The target is a bacterial helicase domain protein.

Target sequence: MSTAPVDTQISAARARAIVMEIERGLGFEPTDREFEKLGYDIESRVPGTGRLRFIEVKGRASGADTITVTRNEILHSLNKPEDFILVIVEFTGDNTHRAHYLRQPFQREPDFGVTSVNYDLADLLAQAGEPS

Starting nanobody binder, numbered sequentially along its chain: EVQLVESGGGLVQPGGSLTLSCAASGSISSINYMAWYRQAPGKKRELVAGINNAGKTYYADSVKGRFTISRDNAKNSVYLQMNSLRAEDTAVYYCAVLQIGRPVDYHWGQGTLVTVSS

Modelled complex:
Amino acid sequence: MSTAPVDTQISAARARAIVMEIERGLGFEPTDREFEKLGYDIESRVPGTGRLRFIEVKGRASGADTITVTRNEILHSLNKPEDFILVIVEFTGDNTHRAHYLRQPFQREPDFGVTSVNYDLADLLAQAGEPS
Amino acid sequence: EVQLVESGGGLVQPGGSLTLSCAASGSISSINYMAWYRQAPGKKRELVAGINNAGKTYYADSVKGRFTISRDNAKNSVYLQMNSLRAEDTAVYYCAVLQIGRPVDYHWGQGTLVTVSS
């Protein structure tokens, strides 16, 4: 019997693992930096150039309405707009998921005192692309 | 349906060698990434080696220089040559394949046991 790793209590960790594997499949060199609380989860090196991809990962079940993004994540995206990527992993089945890559997903700094922002997931996905 | 069939596990003495094989079959259009993971008792599953469709390889630090991953795209197969085996290499080894697209498709094999013991 095939035993895929399933942990319904740690869907964020599963989403990060999936994106790590997508980045390897695309030929990049990802490192999980989630513990460091830098405003992104994965630092992915582009071979030959020295450039870094700064990837924040959000995992959601299919049909979810919103995602929550922290102030630090928004600020990092605005400071490094060409290198920041938001990846939304939508779980669609036992062994399937959709990964949506968003570049420059946020356009303005949150108002003073705001620590996180809820975004409409459908609005974000409308601007998303395939893994790249 | 995608099916993964792993083979090549077994009992081997320290310093010995094994070759693991994994063949993917079924409804496969393109496989972007093939990998071997392992899980020892009481430990989390970890990447051992991976290879993408352009031939770029990835290795865990603990196996670099001892293990070699390769793939045969015509057979949809991935191989892991394991040399200079150590007791700490004892684990169940899992083949995994990833198809990047719409959707992203991710499949695991059932695992094959490798035991390194005198």

Every structure and outcome here is predicted, and none comes from measurement.

## Variant 1: Y33S, K56V

Problem: Binder Y33, in CDR1, rests on target R24 and G25. Binder K56, in CDR2, touches target G27 and forms a salt bridge with E29. Explain whether the Y33S/K56V variant gains or loses affinity relative to its parent, the best design so far.

Solution: It loses predicted affinity, and its pose is uncertain. Removing both a ring and a charge pair could explain this. The starting design remains the parent.

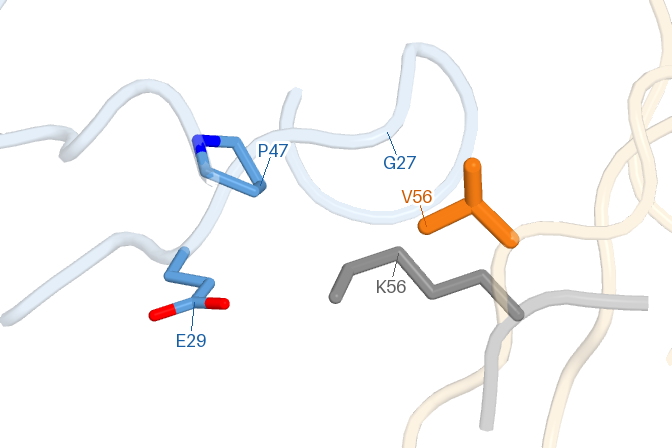
K56V near target G27, E29 and P47, with the old side chain gray, the new one orange and target residues blue. These views use one predicted model apiece and draw its polar contacts as dashes; the text follows the consensus of the predictions, so the two can differ.

## Variant 2: L98N, Y106H

Problem: In CDR3, binder L98 lies against target E21 and I22, while binder Y106 hydrogen-bonds to target E21 and, backbone to backbone, to N95. Do L98N and Y106H render the binder less effective?

Solution: Yes, less effective in the model, with no reliable placement. Smaller, polar side chains may cover the target helix poorly, though either substitution could be responsible.

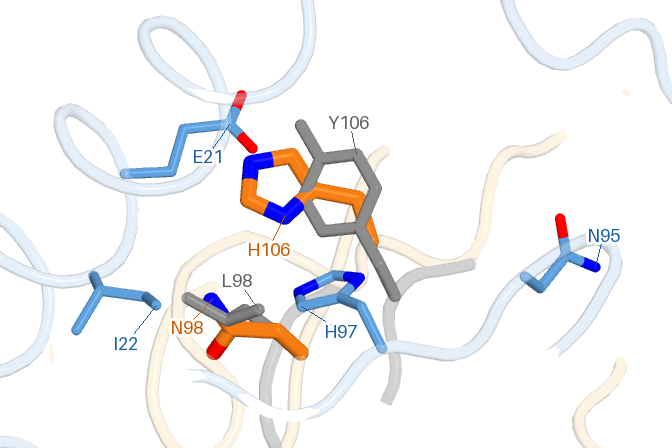
L98N and Y106H, overlaid on the parent's pose, near target E21, I22, N95 and H97.

## Variant 3: L98V

Problem: Is L98V alone, at the binder's contact with target E21 and I22, expected to increase affinity?

Solution: No; a decrease is expected, and the new contacts are unresolved. Valine is still hydrophobic, so leucine's reach or shape probably matters.

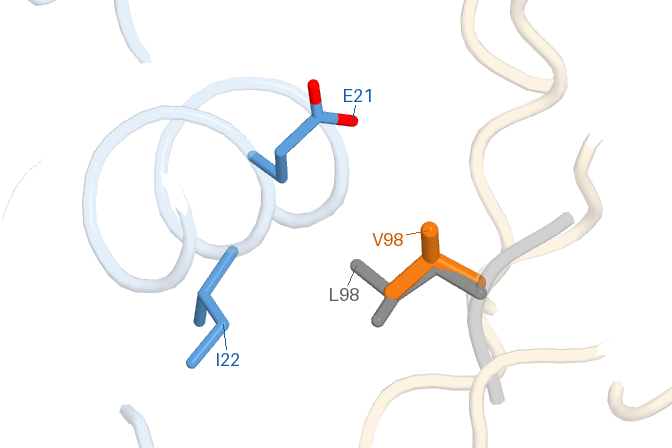
L98V beside target E21 and I22.

## Variant 4: Y33F, K56G

Problem: Binder Y33 meets target R24 and G25, and binder K56 pairs with target E29. Any binding penalty from Y33F with K56G?

Solution: Yes, a predicted penalty, without a dependable pose. The ring survives this time, casting suspicion on the lost lysine, although the missing hydroxyl or glycine's flexibility could contribute.

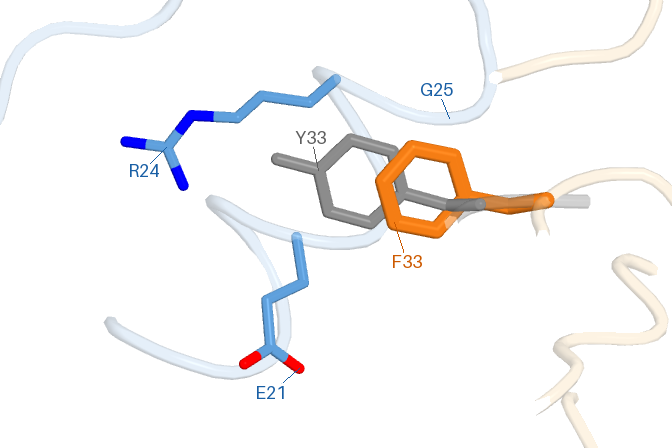
Y33F beside target E21, R24 and G25.

## Variant 5: N52L, Y106W

Problem: Binder N52, in CDR2, touches target G25, and binder Y106 bonds to target E21 and N95. Would N52L with Y106W make the binder better?

Solution: Probably not; it looks worse, and its position is unclear. Leucine removes a polar amide and tryptophan adds bulk, either of which might fit badly.

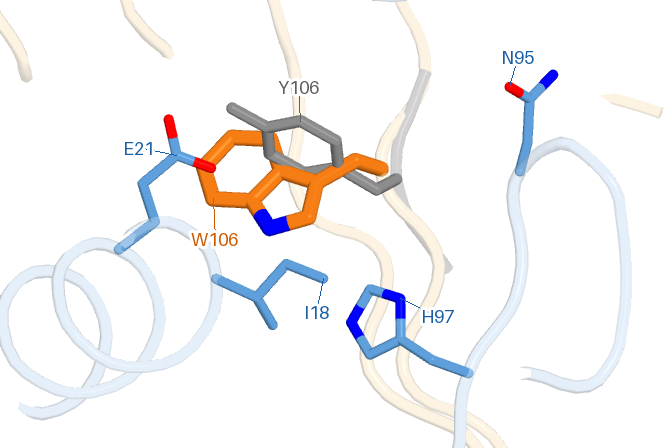
Y106W, overlaid on the parent's pose, near target I18, E21, N95 and H97.

## Variant 6: Q99L, Y106F

Problem: Binder Q99, in CDR3, has no consistent target contact, whereas Y106 bonds to target E21 and N95. Explain whether Q99L with Y106F gains or loses affinity.

Solution: Neither; predicted affinity is roughly conserved, and the parent stays. Binder L99 still lacks a regular partner. F106 loses both hydrogen bonds but leans on target E21 and H97, suggesting that ring packing can compensate.

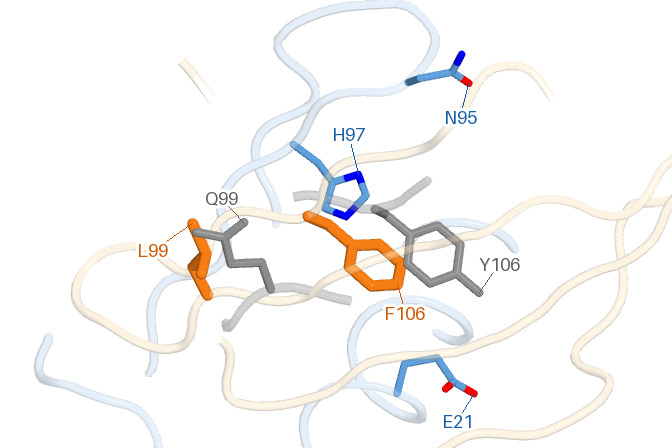
Y106F and Q99L with target E21, N95 and H97.

## Variant 7: Y33Q

Problem: Does Y33Q, replacing the binder ring over target R24 and G25, render binding less effective?

Solution: Yes, binding is predicted to weaken, and no clear pose emerges. This isolated substitution suggests that a flexible amide cannot replace a broad ring against the backbone exposed at glycine.

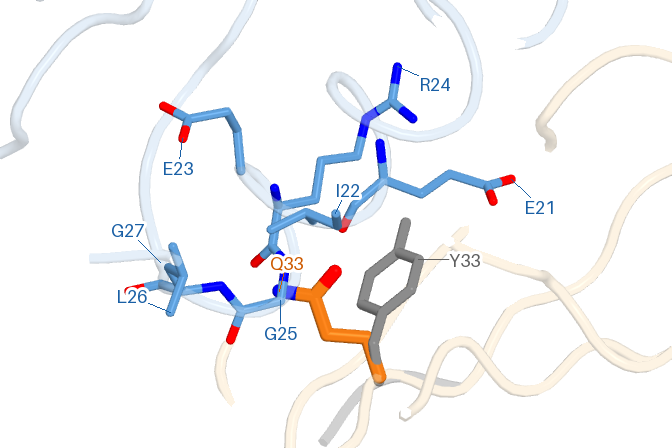
Y33Q, overlaid on the parent's pose, beside target E21 through G27.

## Variant 8: R102H

Problem: Binder R102, in CDR3, touches target E130 but sits near the similarly charged target R98. Is R102H expected to increase affinity?

Solution: No; little change is expected, so the parent is retained. Binder H102 contacts target R98 and E130, and binder P103 also reaches R98. Easing the repulsion apparently is not enough.

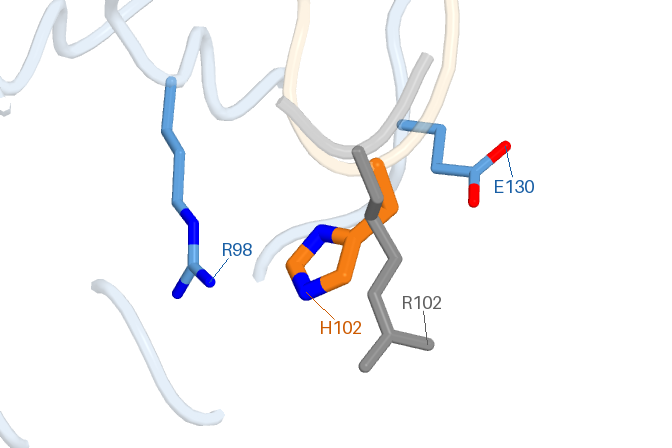
R102H near target R98 and E130.

## Variant 9: Y33K, Y58K

Problem: Binder Y33 and Y58 both lie against target R24, and Y58, in CDR2, hydrogen-bonds to the backbone of target R24 and F28. Any binding penalty from Y33K with Y58K?

Solution: Yes, a computed penalty, with the contacts uncertain. Trading two rings for positive charges beside an arginine plausibly costs packing and adds repulsion.

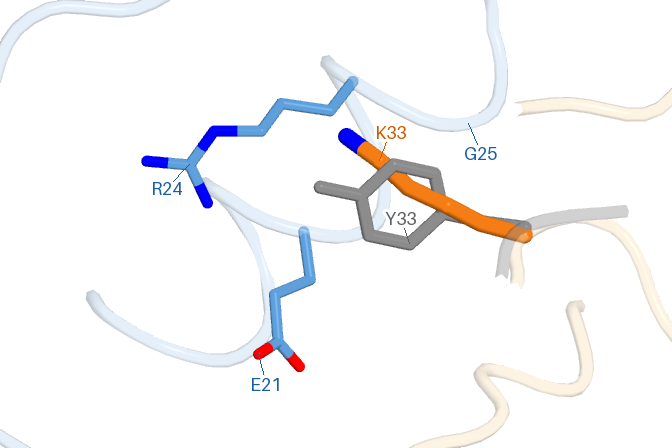
Y33K, overlaid on the parent's pose, near target E21, R24 and G25.

## Variant 10: Y58M, D105H

Problem: Binder Y58 bonds to the target backbone at R24 and F28, while binder D105, in CDR3, grazes target N95 and T96. Would Y58M with D105H improve the binder?

Solution: Probably not; it looks worse and cannot be placed reliably. Methionine lacks tyrosine's hydrogen-bonding hydroxyl, but D105H may share the blame.

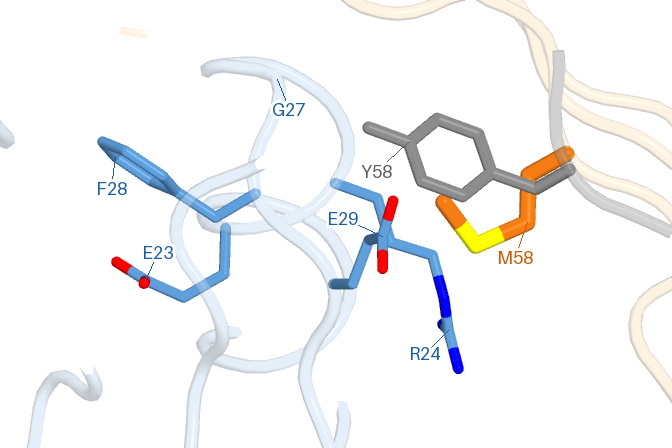
Y58M near target R24, F28 and E29.

## Variant 11: R102Y

Problem: Binder R102 contacts target E130, close to the target's positive R98. Explain whether R102Y gains or loses affinity.

Solution: It gains predicted affinity and becomes the parent. Binder Y102 hydrogen-bonds to target H100 and settles against H100, G129 and E130. Since histidine also reduces the charge without benefit, tyrosine's reach and new contacts are the likelier explanation.

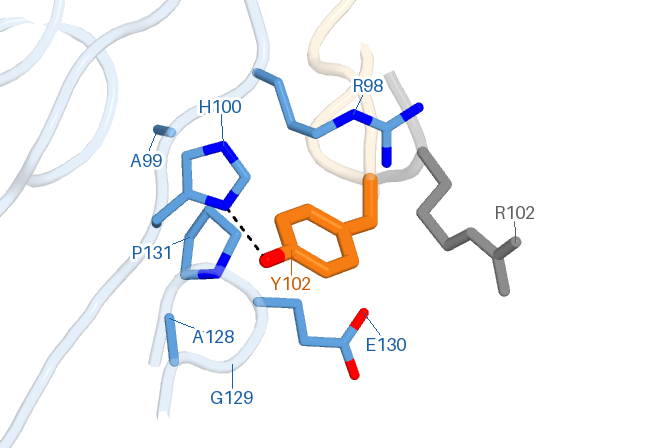
R102Y among target R98, H100, G129 and E130.

## Variant 12: Y102N

Problem: Binder Y102 now engages target H100, G129 and E130. Does Y102N render the binder less effective?

Solution: Yes, less effective by prediction, so tyrosine stays. Binder N102 bonds to the backbone of target A128 and touches G129, but leaves H100 and E130. Binder Y106 also loses its bond to target N95. Asparagine seems too small to span the same patch.

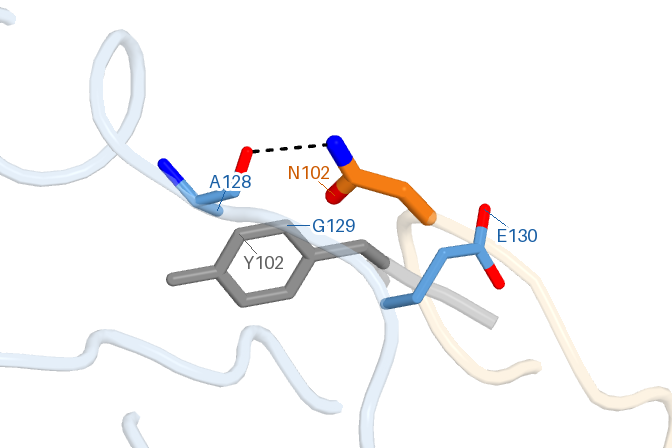
Y102N near target A128, G129 and E130, with the parent overlaid on the variant's pose.

## Variant 13: K56M, Y58E

Problem: Binder K56 pairs with target E29, and binder Y58 bonds to the backbone of target R24 and F28. Are K56M and Y58E together expected to increase affinity?

Solution: No; a large decrease is expected, with no trustworthy pose. Removing the salt bridge while adding an acid nearby may turn attraction to target E29 into repulsion.

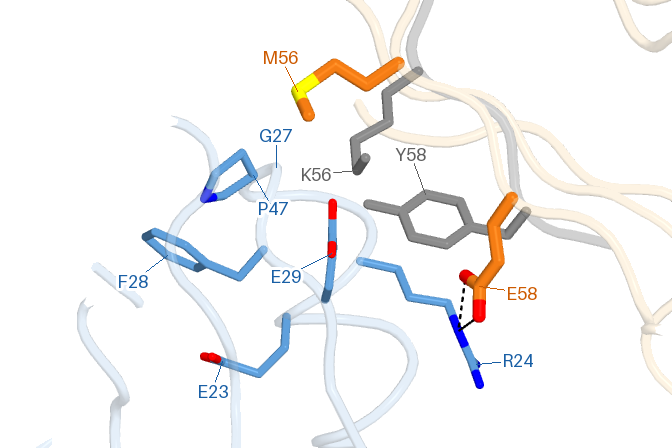
Y58E and K56M near target R24, F28, E29 and P47.

## Variant 14: N52L, D105S

Problem: Binder N52 sits against target G25, and binder D105 brushes target N95 and T96. Any binding penalty from N52L with D105S?

Solution: Yes, a large predicted penalty. Binder L52 still meets target G25, and binder S105 skims target H97 and R98. Despite some gains elsewhere, binder K56, L98 and I100 lose contact with target G27, E21 and I22, respectively. The pair may shift the binder's seating on the helix.

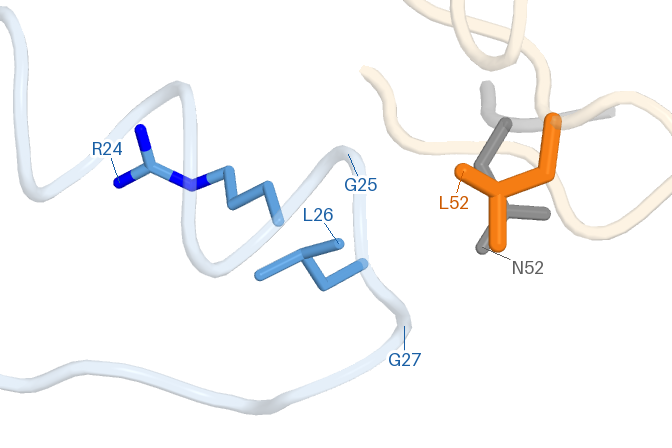
N52L beside target R24 through G27.

## Variant 15: N52L, G101I

Problem: Binder N52 contacts target G25, while binder G101, in CDR3, only just reaches target P131. Would N52L with G101I make the binder better?

Solution: Probably not; it looks far worse, and its pose is unresolved. Every variant containing N52L fares poorly, but none isolates it, and replacing glycine could also strain the loop.

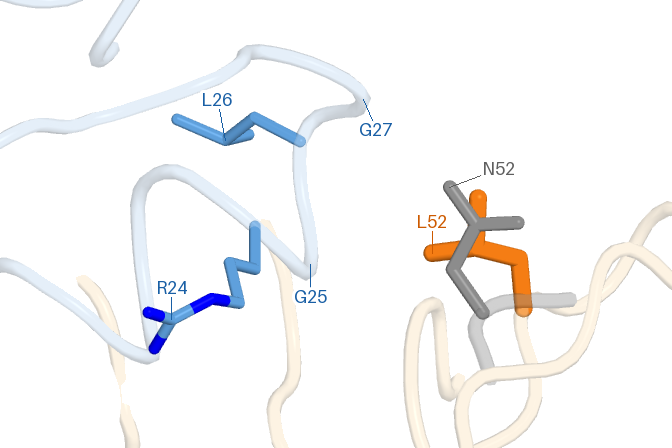
N52L with target R24, G25, L26 and G27.

## Variant 16: D105E, Y106F

Problem: In this parent, binder D105 grazes target N95 and T96, and binder Y106 shares a backbone hydrogen bond with N95. Explain whether D105E with Y106F gains or loses affinity.

Solution: It gains modelled affinity, and both substitutions carry forward. Binder E105 remains peripheral, while F106 keeps the bond and adds packing against target N95. Binder P103 reaches target T96 and binder W108 bonds to target N95, though binder I100 leaves target L26. CDR3 may be better seated, but neither substitution earns sole credit.

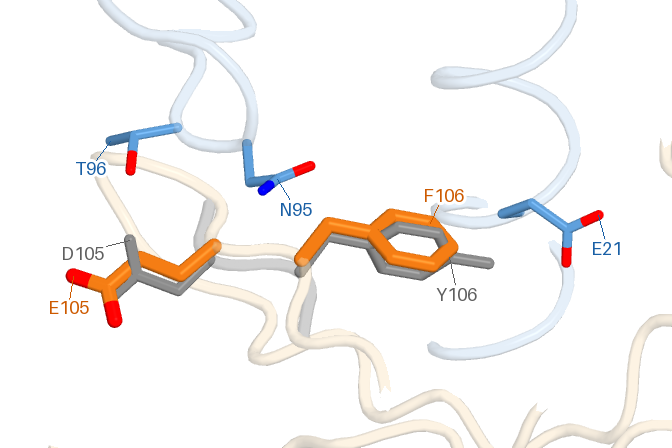
Y106F and D105E near target E21, N95 and T96.

## Variant 17: I31L, Y58D

Problem: Binder I31, in CDR1, lightly touches target G25 and L26, and binder Y58 now simply rests on target R24. Do I31L and Y58D render the binder less effective?

Solution: No, it is predicted to be more effective, and both are kept. L31 and D58 retain the same partners. Binder N52 gains a hydrogen bond to target G25's backbone, and binder V104 and F106 gain packing against target H97 and I18, respectively. Binder Y33 and W108 lose hydrogen bonds, and I100 leaves target I22. Aspartate may complement target R24's charge, and unlike in the Y58E variant, binder K56 remains. I31L could also contribute.

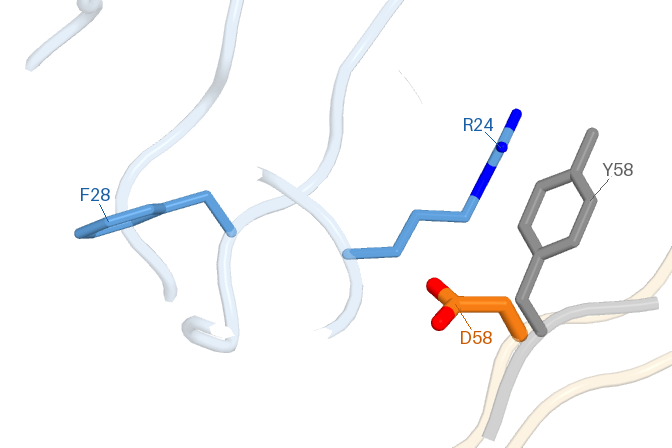
Y58D beside target R24 and F28.

## What the target wants

Variant 17 is the best overall, predicted to be far better than the start. It carries I31L, Y58D, R102Y, D105E and Y106F.

Final sequence: EVQLVESGGGLVQPGGSLTLSCAASGSISSLNYMAWYRQAPGKKRELVAGINNAGKTDYADSVKGRFTISRDNAKNSVYLQMNSLRAEDTAVYYCAVLQIGYPVEFHWGQGTLVTVSS

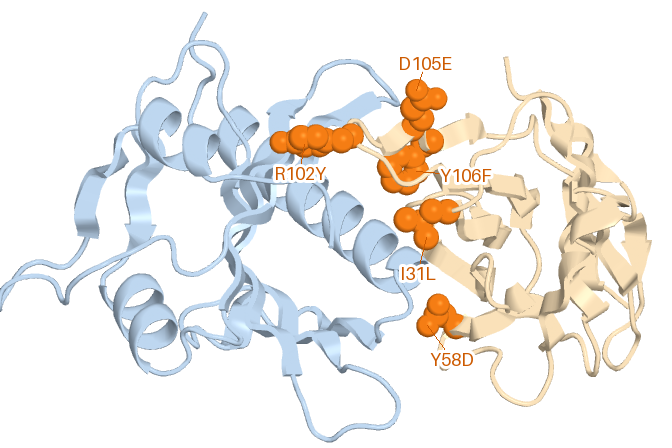
The final complex, with the target pale blue, the binder pale orange and substituted side chains as orange spheres.

Along the target helix from E21 to G25, the predictions favor tyrosine at binder position 33 and leucine at 98, with hydrogen bonds from binder N52 and framework Y37. They favor keeping binder K56 opposite target E29, while binder position 58 accepts tyrosine or, in the final context, aspartate against target R24.

In CDR3, they favor a tyrosine at 102 that reaches target H100, an aromatic ring at 106, and backbone bonds from binder V104 and F106 to target H97 and N95.

They disfavor Y33Q, L98V and Y102N individually. Less certainly, because the evidence comes from paired substitutions, they argue against removing K56, placing leucine at 52, putting lysines beside target R24, or using histidine or tryptophan at binder position 106.